The binder covered a largely hydrophobic surface on an alpha/beta hydrolase fold protein from rosids: a strand near the N terminus, the helix after it, nearby loops and parts of more distant helices. Nothing here was measured; the structures were predicted, and every outcome was inferred from them.

Target sequence: MSNCYLMGSSAGGNIAYQAGLRCAATVDEFDFDELKIKGLILHQPFFGGSQRTNLELRLENDRALPLKANDLMWEFALPEGVGRDHKFCNPMVMDEGDDECFNEIKRLRWKILLTGCYGDPLIDRRAEFVMMLRSKGVDVVEYFGEGFHGMELLEPSKDGPLFEQIGYFINQC

Starting minibinder, 63 residues: MVTVYFVSQDDDGELNVVRVEVDADGDYRVLEGEEDPELREAIERYAPMIAAFAAEVFPEFQR

The two are predicted to dock like this:
Amino acid sequence: MSNCYLMGSSAGGNIAYQAGLRCAATVDEFDFDELKIKGLILHQPFFGGSQRTNLELRLENDRALPLKANDLMWEFALPEGVGRDHKFCNPMVMDEGDDECFNEIKRLRWKILLTGCYGDPLIDRRAEFVMMLRSKGVDVVEYFGEGFHGMELLEPSKDGPLFEQIGYFINQC
Amino acid sequence: MVTVYFVSQDDDGELNVVRVEVDADGDYRVLEGEEDPELREAIERYAPMIAAFAAEVFPEFQR
């Protein structure tokens, strides 16, 4: 069996991250050689936070992901009364369970590919997220290309460069 | 409904991309690609956790 990666895009990217970490933490309960999951591919993961980033403010009126739309999506996603610094919205907010997950993905030698585009208002959050992962010892590779948030979902014919980089990432593992 | 992908590379370097839709109950269907028995087992392990996080964090995307 070839090595396999769990991938998600936007909200699915956030979910792939959170679910992937927790599944890795349960690996001792399953025969991991049969599972063959070797890491994550997080395409433009939808992360947030209460403190605005410079890019979110500068790109407040972005056509694909304006700040008002971003805020409304989180308002609908999060339970009433829960702010954008809940750990499932803001991955920089962590607890001891997250640290255990990071230890497991390091022991399993998982690699993470984070992809996105330079025109995405969320790019600062992803840069910060990558720095946090690396500070925990997680092996992370970044790729940013041209485009806007959600481009490959809206215009699937433009996904060639994304999957070319995914191919390169997997081949180097 | 949440869409995720299980991505691998065959011996010729071609990507094998299996697109999976997971519902709120943790059941899934394959929208694109072919699952073999080993991949099916992996999807079955991950689908319940995917559904749980989607229901907890992104309930509006389950409708």
């Amino acid at each position: 069996m070839s090595n396999c990666y769990l991938m998600g895009s936007s909200a699915g990217g956030n979910i792939a991250y959170q679910a992937g970490l927790r599944c890795a933490a349960t690996v001792d309960e399953f025969d991991f050689d049969e599972l063959k999951i070797k890491g994550l591919i997080l395409h433009q993961p939808f992360f947030g936070g209460s403190q605005r980033t410079n890019l979110e403010l500068r790109l407040e009126n972005d056509r694909a992901l304006p700040l008002k739309a971003n805020d409304l999506m989180w308002e609908f996603a999060l339970p009433e009364g829960v702010g954008r610094d809940h750990k499932f919205c803001n991955p920089m907010v962590m607890d001891e369970g997250d640290d255990e997950c990071f230890n497991e993905i390091k022991r399993l030698r998982w690699k993470i590919l984070l992809t996105g585009c330079y025109g995405d208002p969320l790019i600062d959050r992803r840069a910060e997220f990558v720095m946090m992962l690396r500070s925990k010892g997680v092996d992370v590779v970044e790729y940013f290309g041209e485009g806007f948030h959600g481009m490959e979902l809206l215009e699937p014919s433009k996904d060639g460069p994304l999957f070319e980089q995914i191919g390169y990432f997997i081949n180097q593992c | 409904m949440v869409t995720v992908y299980f991505v691998s590379q065959d011996d010729d370097g071609e990507l094998n991309v299996v697109r999976v839709e997971v519902d709120a109950d943790g059941d899934y269907r394959v929208l694109e690609g072919e699952e073999d028995p080993e991949l099916r087992e992996a999807i079955e392990r991950y689908a319940p956790m995917i559904a749980a996080f989607a229901a907890e964090v992104f309930p509006e995307f389950q409708r």

The binder's first strand paired with the target backbone at Y5 and M7, while its helix lay against target I15, A19, R22 and C23. Beyond that helix, binder F58 nestled among target A11, N14, I15, F46, W74 and A77. Each candidate was made by changing the running best binder, initially this design, and its changes were carried forward only if it scored higher.

## Candidate 1

L15T/I50W scored below the starting design. Tryptophan reached beyond target I15 to L6, A16 and A19, but threonine gave up the leucine's packing against target F163, I166 and G167. Binder V4 and F6 also lost contacts, suggesting that the large ring may have displaced the neighboring strand.

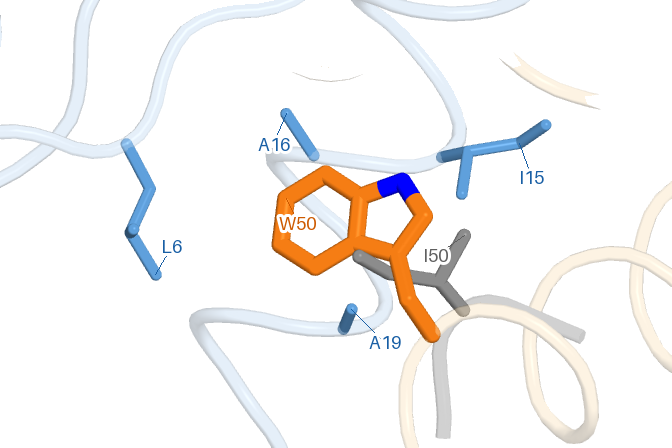
I50W, with the old side chain gray, the new one orange, and target L6, I15, A16 and A19 blue. Only one of the repeated predictions is pictured each time, with dashes for its possible hydrogen bonds; the text follows the consensus of the predictions, so the two can differ.

## Candidate 2

S8R/V57I scored about level with the start and was not kept. Arginine added target N3 to the existing C4 contact, and isoleucine met target F88 just as valine had. Losses elsewhere, including binder F58's contact with target N14, may have offset any gain.

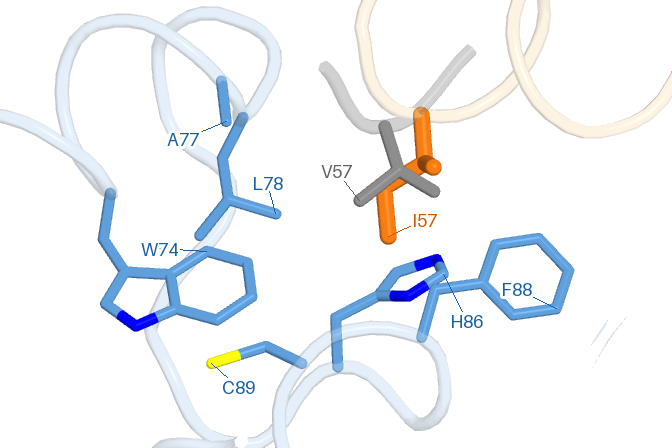
V57I beside target W74, A77 and F88.

## Candidate 3

S8Q/I50M was expected to hurt binding. Glutamine preserved the contact with target C4, while methionine exchanged target I15 for L6 and A19. A flexible chain may have suited this space less well than branched isoleucine, although neither change was tested alone.

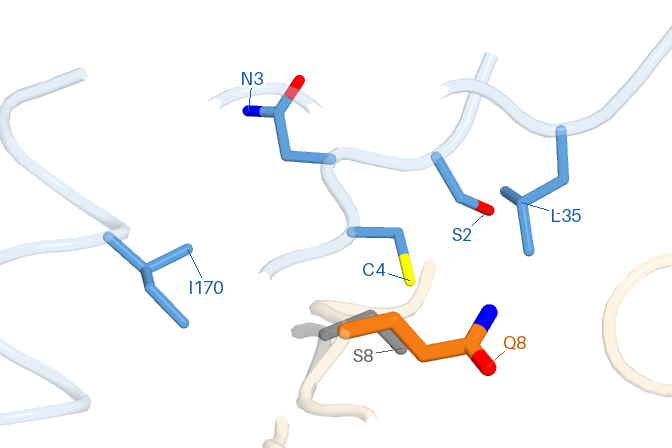
S8Q near target S2, N3 and C4.

## Candidate 4

V17T/E38P left the score essentially unchanged, so the start remained the running best. Threonine only grazed target F163, where valine had packed. Proline brought the previously peripheral position 38 against target E34 and L35, possibly compensating.

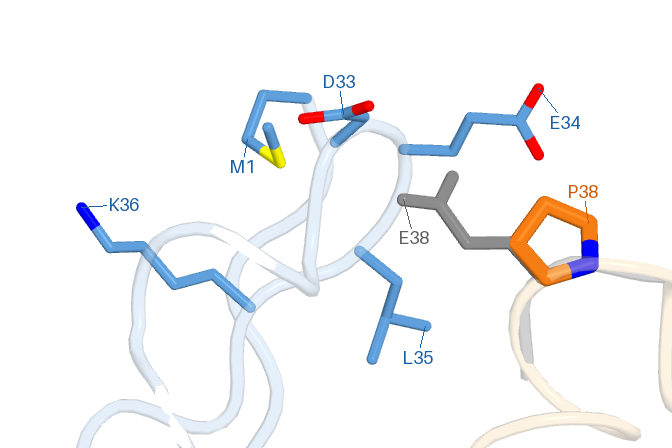
E38P with target E34, L35 and K36.

## Candidate 5

E41S/A42I/I50Q scored far below the start. Serine removed a negative charge near target E34, and binder I42 gained packing against target C4, K36 and I37. Glutamine, however, left target I15 for A19. Placing a polar amide in these hydrophobic surroundings plausibly cost more than the other changes could repay.

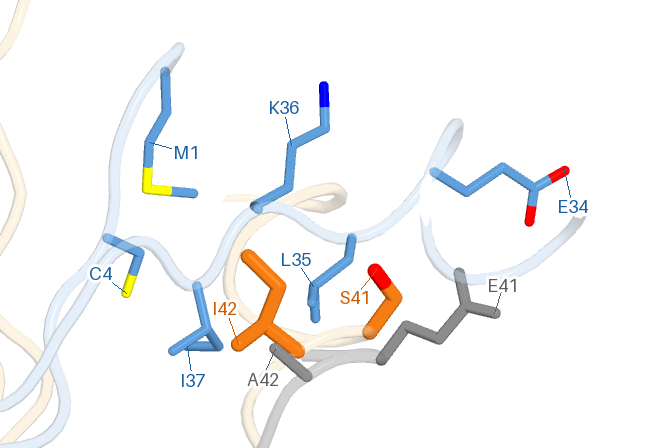
A42I and E41S facing target C4, E34, K36 and I37.

## Candidate 6

V17I/Y46W was superior by the score and became the running best. Position 17 still rested against target F163. Tryptophan retained the tyrosine's contacts with target L6, C23 and I37, traded L35 for F30 and W110, and hydrogen-bonded to T26. The broader ring probably filled this hydrophobic hollow better, though its contribution was not isolated.

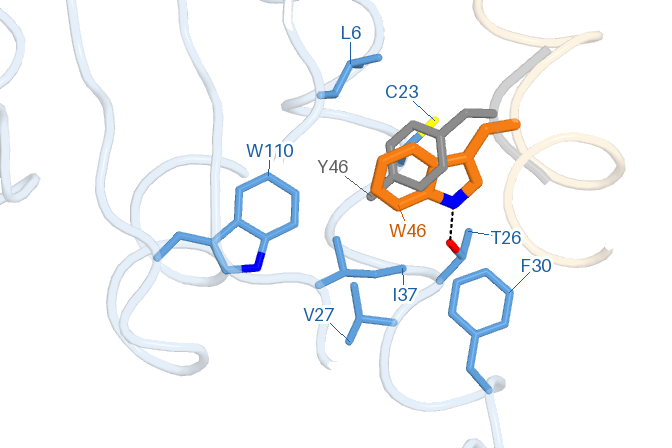
Y46W among target L6, C23, T26, F30, I37 and W110.

## Candidate 7

V2H/R45K was markedly inferior to the new running best by the score. Lysine stayed against target F30 and bonded to its backbone, but lost the arginine's salt bridge to target E29. Histidine still touched target I15, presenting a more polar group to that hydrocarbon side chain. Either change could have been responsible.

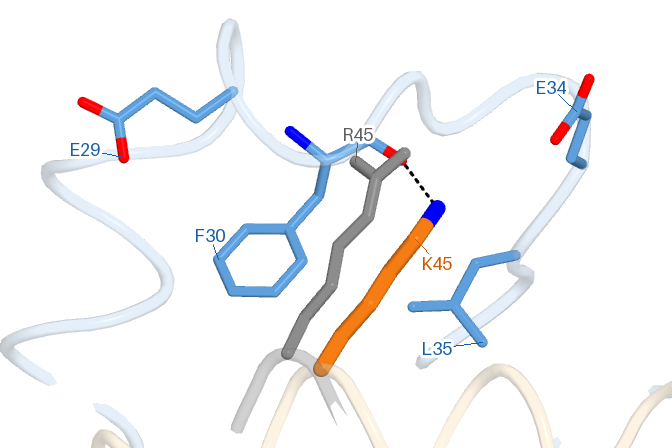
R45K beside target E29 and F30.

## Candidate 8

With D11M/E41Q/M49F, the design scored far below the running best. Position 11 had no lasting target contact before or after, and glutamine lost the glutamate's packing against target F32. Phenylalanine, like methionine, touched target C23. These modest differences did not explain so large a drop.

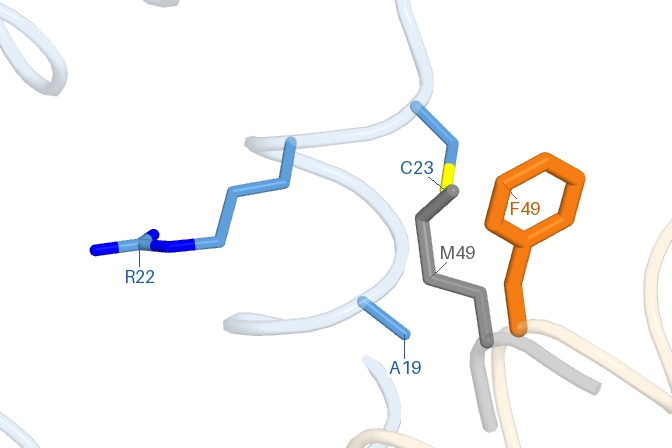
M49F near target A19, R22 and C23.

## Candidate 9

L15F/F58Y was expected to hurt binding greatly. Position 15 shifted from target I166 to G167 and I170. Tyrosine kept target I15 and A77 but lost A11, N14, F46 and W74. Because tyrosine differs from phenylalanine only by a hydroxyl, this suggested a pocket with little room for an added polar group.

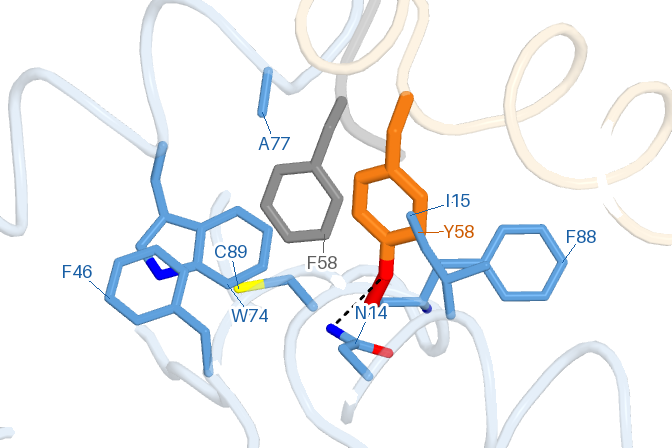
F58Y with target N14, I15, F46, W74 and A77.

## Candidate 10

By the score, E41H/R45F was inferior to the running best. Phenylalanine spread across target C23, F30 and F32 but could not preserve the salt bridge to E29, and histidine largely withdrew from target F32. The added hydrophobic contact apparently did not make up for these losses.

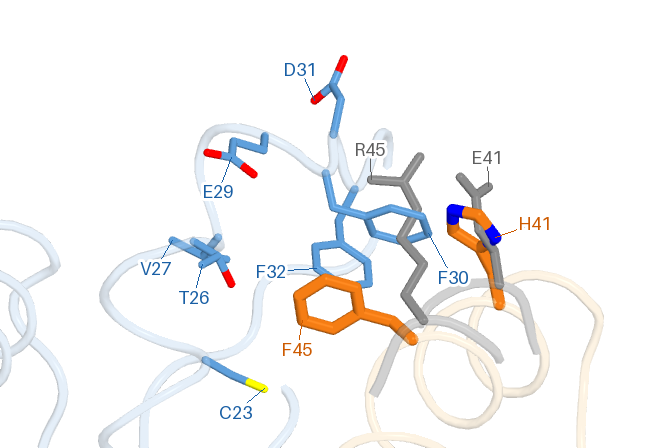
R45F and E41H near target C23, E29, F30 and F32.

## Candidate 11

V7Q/V57Q scored far below the running best, and the binder could no longer be placed reliably. Binder V7 had packed against target M7 and I41 within the strand pairing, and binder V57 against target F88. Making both hydrophobic sites polar was a plausible cause, but the new contacts were too uncertain to interpret.

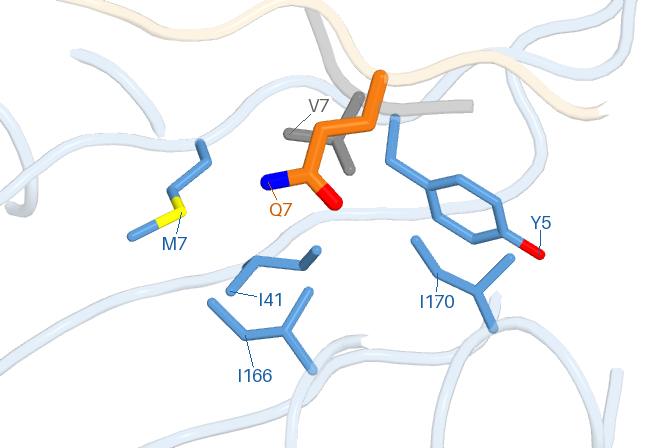
V7Q with target Y5, M7 and I41.

## Candidate 12

V2M/Y5T/M49W was also expected to hurt considerably. Methionine still met target I15, threonine preserved the backbone bond to target M7, and tryptophan added target T26 to C23. Binder P59 shifted from target A77 to P79. The contacts offered no clear reason for the size of the decline.

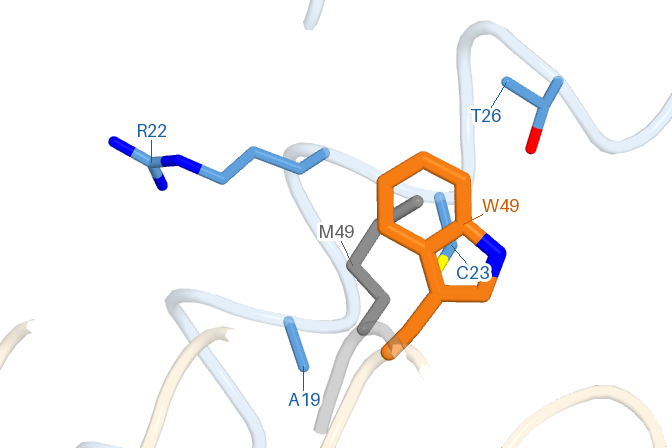
M49W beside target C23 and T26.

## Candidate 13

The score placed E38F/F58I far below the running best. Replacing binder E38 removed hydrogen bonds to the backbone of target D33, E34 and L35, which a phenylalanine side chain cannot supply. Isoleucine kept only target A77 from the pocket around position 58. Polar bonding and aromatic packing were thus lost together.

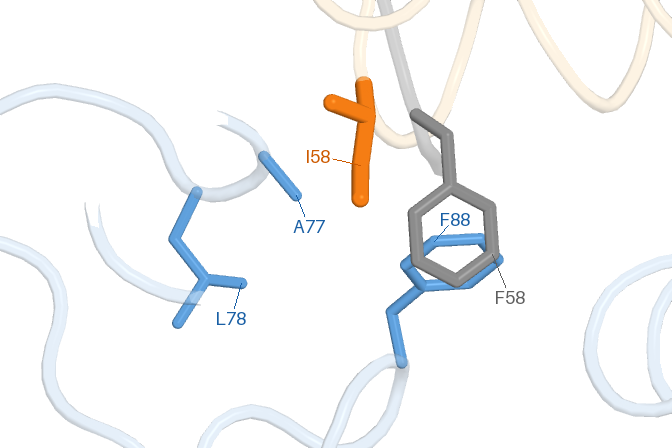
F58I near target A77, L78 and F88, with the old binder laid onto the new pose.

## Candidate 14

Q9S/L15I/F58L scored below the running best. Serine retained a hydrogen bond to target N171 but lost I170, and position 15 moved from target I166 to G167 and I170. Leucine merely brushed target N14, W74 and F88, suggesting that hydrophobicity alone could not replace the flat phenyl ring.

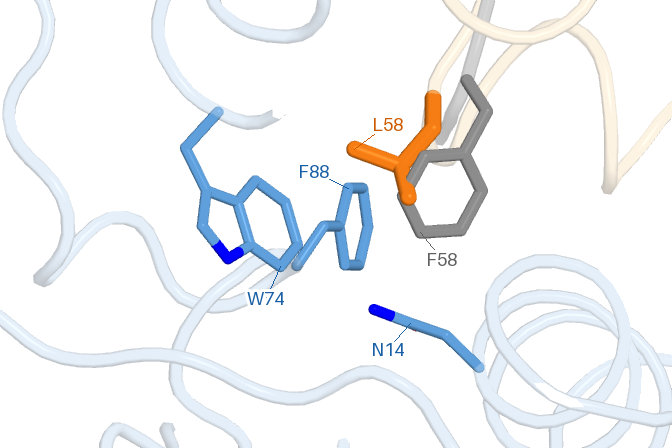
F58L near target N14, W74 and F88, with the old binder superposed on the new pose.

## Candidate 15

F53T/E60R/Q62M was expected to help binding and became the running best, with V17I/Y46W retained. Threonine gave up target F88 but gained I15 and a hydrogen bond to R22. Binder E56 also formed a salt bridge with target R22, perhaps because removing the ring made room. Arginine added hydrogen bonds to the backbone of target F76 and L78, while position 62 still made no persistent contact. The gain could not be assigned to any one change.

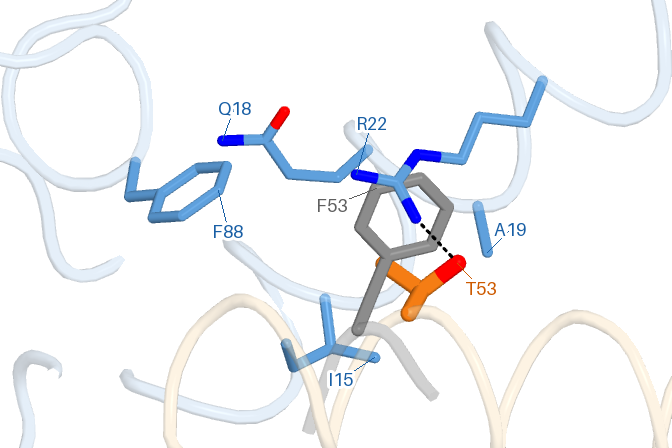
F53T among target I15, Q18, A19, R22 and F88.

## Candidate 16

L15F/I50P proved inferior by the score. Phenylalanine added target F163 to I166 and G167, but position 50 exchanged target L6 for A19, and binder W46 lost target L6, G20 and W110. Proline lacks the backbone NH used in helical hydrogen bonding, so it may have distorted the turn supporting the tryptophan.

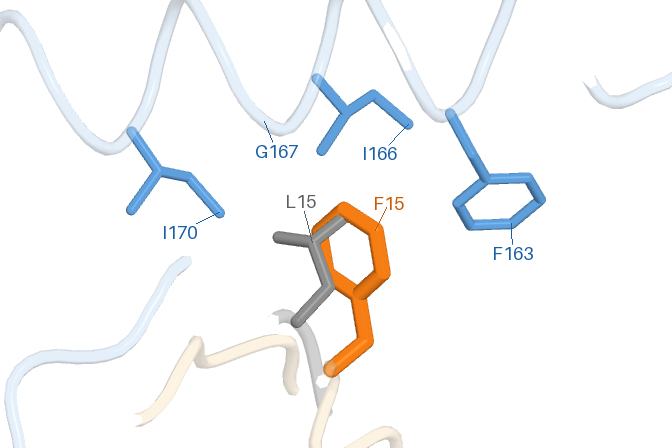
L15F beside target F163, I166, G167 and I170.

## Candidate 17

V7I/S8E/I17T scored above the running best and replaced it. Isoleucine kept the backbone bond to target Y5 and packing with M7 and I170, though not I41. Glutamate left target M1 and C4 to hydrogen-bond with S2, and binder Q9 gained a backbone bond to target N3. The longer strand pairing may have outweighed the threonine's fading contact with target F163.

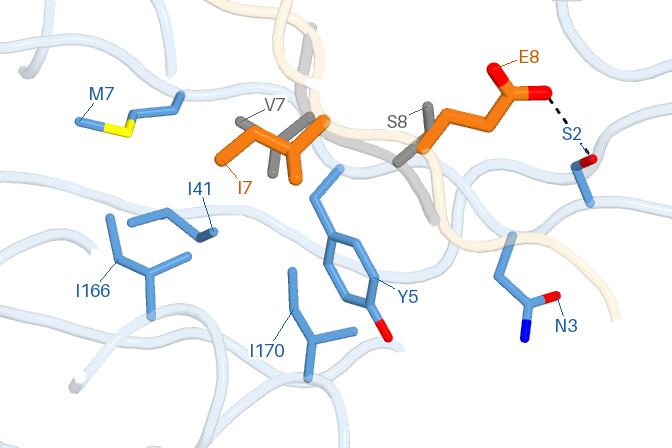
V7I and S8E along target S2, N3, Y5 and M7.

## Candidate 18

E8S/Q9R/P59S was far inferior by the score. Position 8 lost its hydrogen bond to target S2, and arginine stayed near target I170 and N171 but no longer paired with N3. Binder S59 traded packing against target L78 and P79 for a backbone bond to A77. Fraying of the extended strand pairing probably contributed.

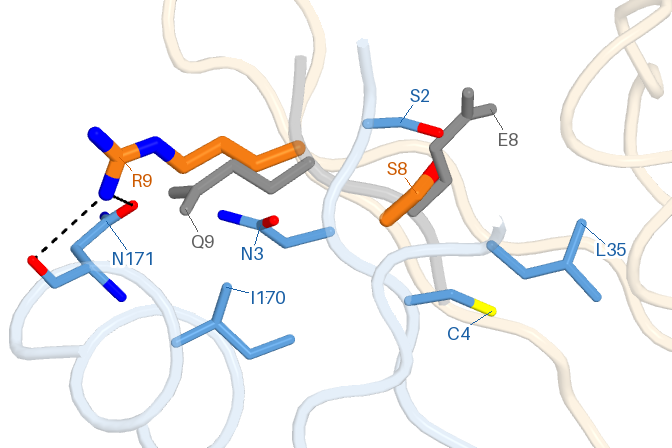
Q9R and E8S near target S2, N3, I170 and N171.

## Candidate 19

Y5R/D10E/M49N was expected to make little difference and was not carried forward. Arginine preserved the backbone bond to target M7 and the packing with M7 and F163, plausibly through its long aliphatic stem. Position 10 lost only a glancing contact with target S2, and asparagine kept target C23 and F30 while losing R22.

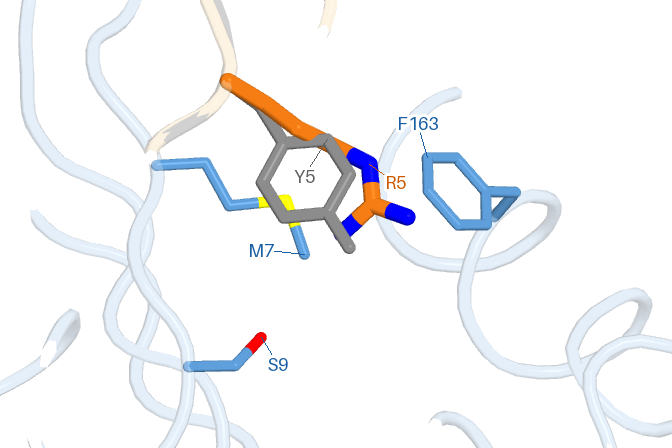
Y5R with target M7, S9 and F163.

## The final design

Candidate 17 was the best overall and scored far above the start, with a confidently predicted interface. Relative to the starting binder, it carried V7I/S8E/V17T/Y46W/F53T/E60R/Q62M.

Final sequence: MVTVYFIEQDDDGELNTVRVEVDADGDYRVLEGEEDPELREAIERWAPMIAATAAEVFPRFMR

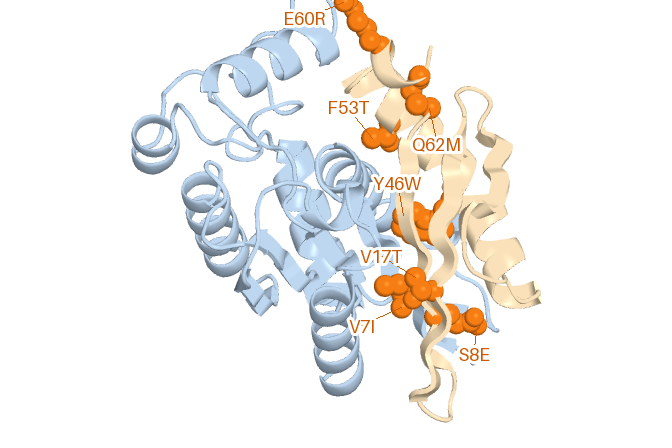
The whole final complex, with the target pale blue, the binder pale orange and side chains that differ from the start as orange spheres.

The predictions favored a binder strand whose positions 5, 7 and 9 paired with target M7, Y5 and N3, with a branched hydrophobic residue at 7 and glutamate at 8 reaching target S2. On the binder helix, they favored tryptophan at 46 in the hollow around target L6, F30 and W110, isoleucine at 50, and valine or isoleucine at 57 against target F88. Phenylalanine at 58 best filled the pocket beside target I15 and W74. Around this hydrophobic center, the preferred polar residues had definite partners: binder R45 at the loop around target F30, binder T53 and E56 at target R22, and binder R60 beside target F76.

Since changes always came in groups, these preferences remained inferences. The predictions argued against replacing binder R45, I50 or F58, even with close relatives, against making positions 7 and 57 polar together, and against aromatic bulk at 49 or proline in the middle of the helix.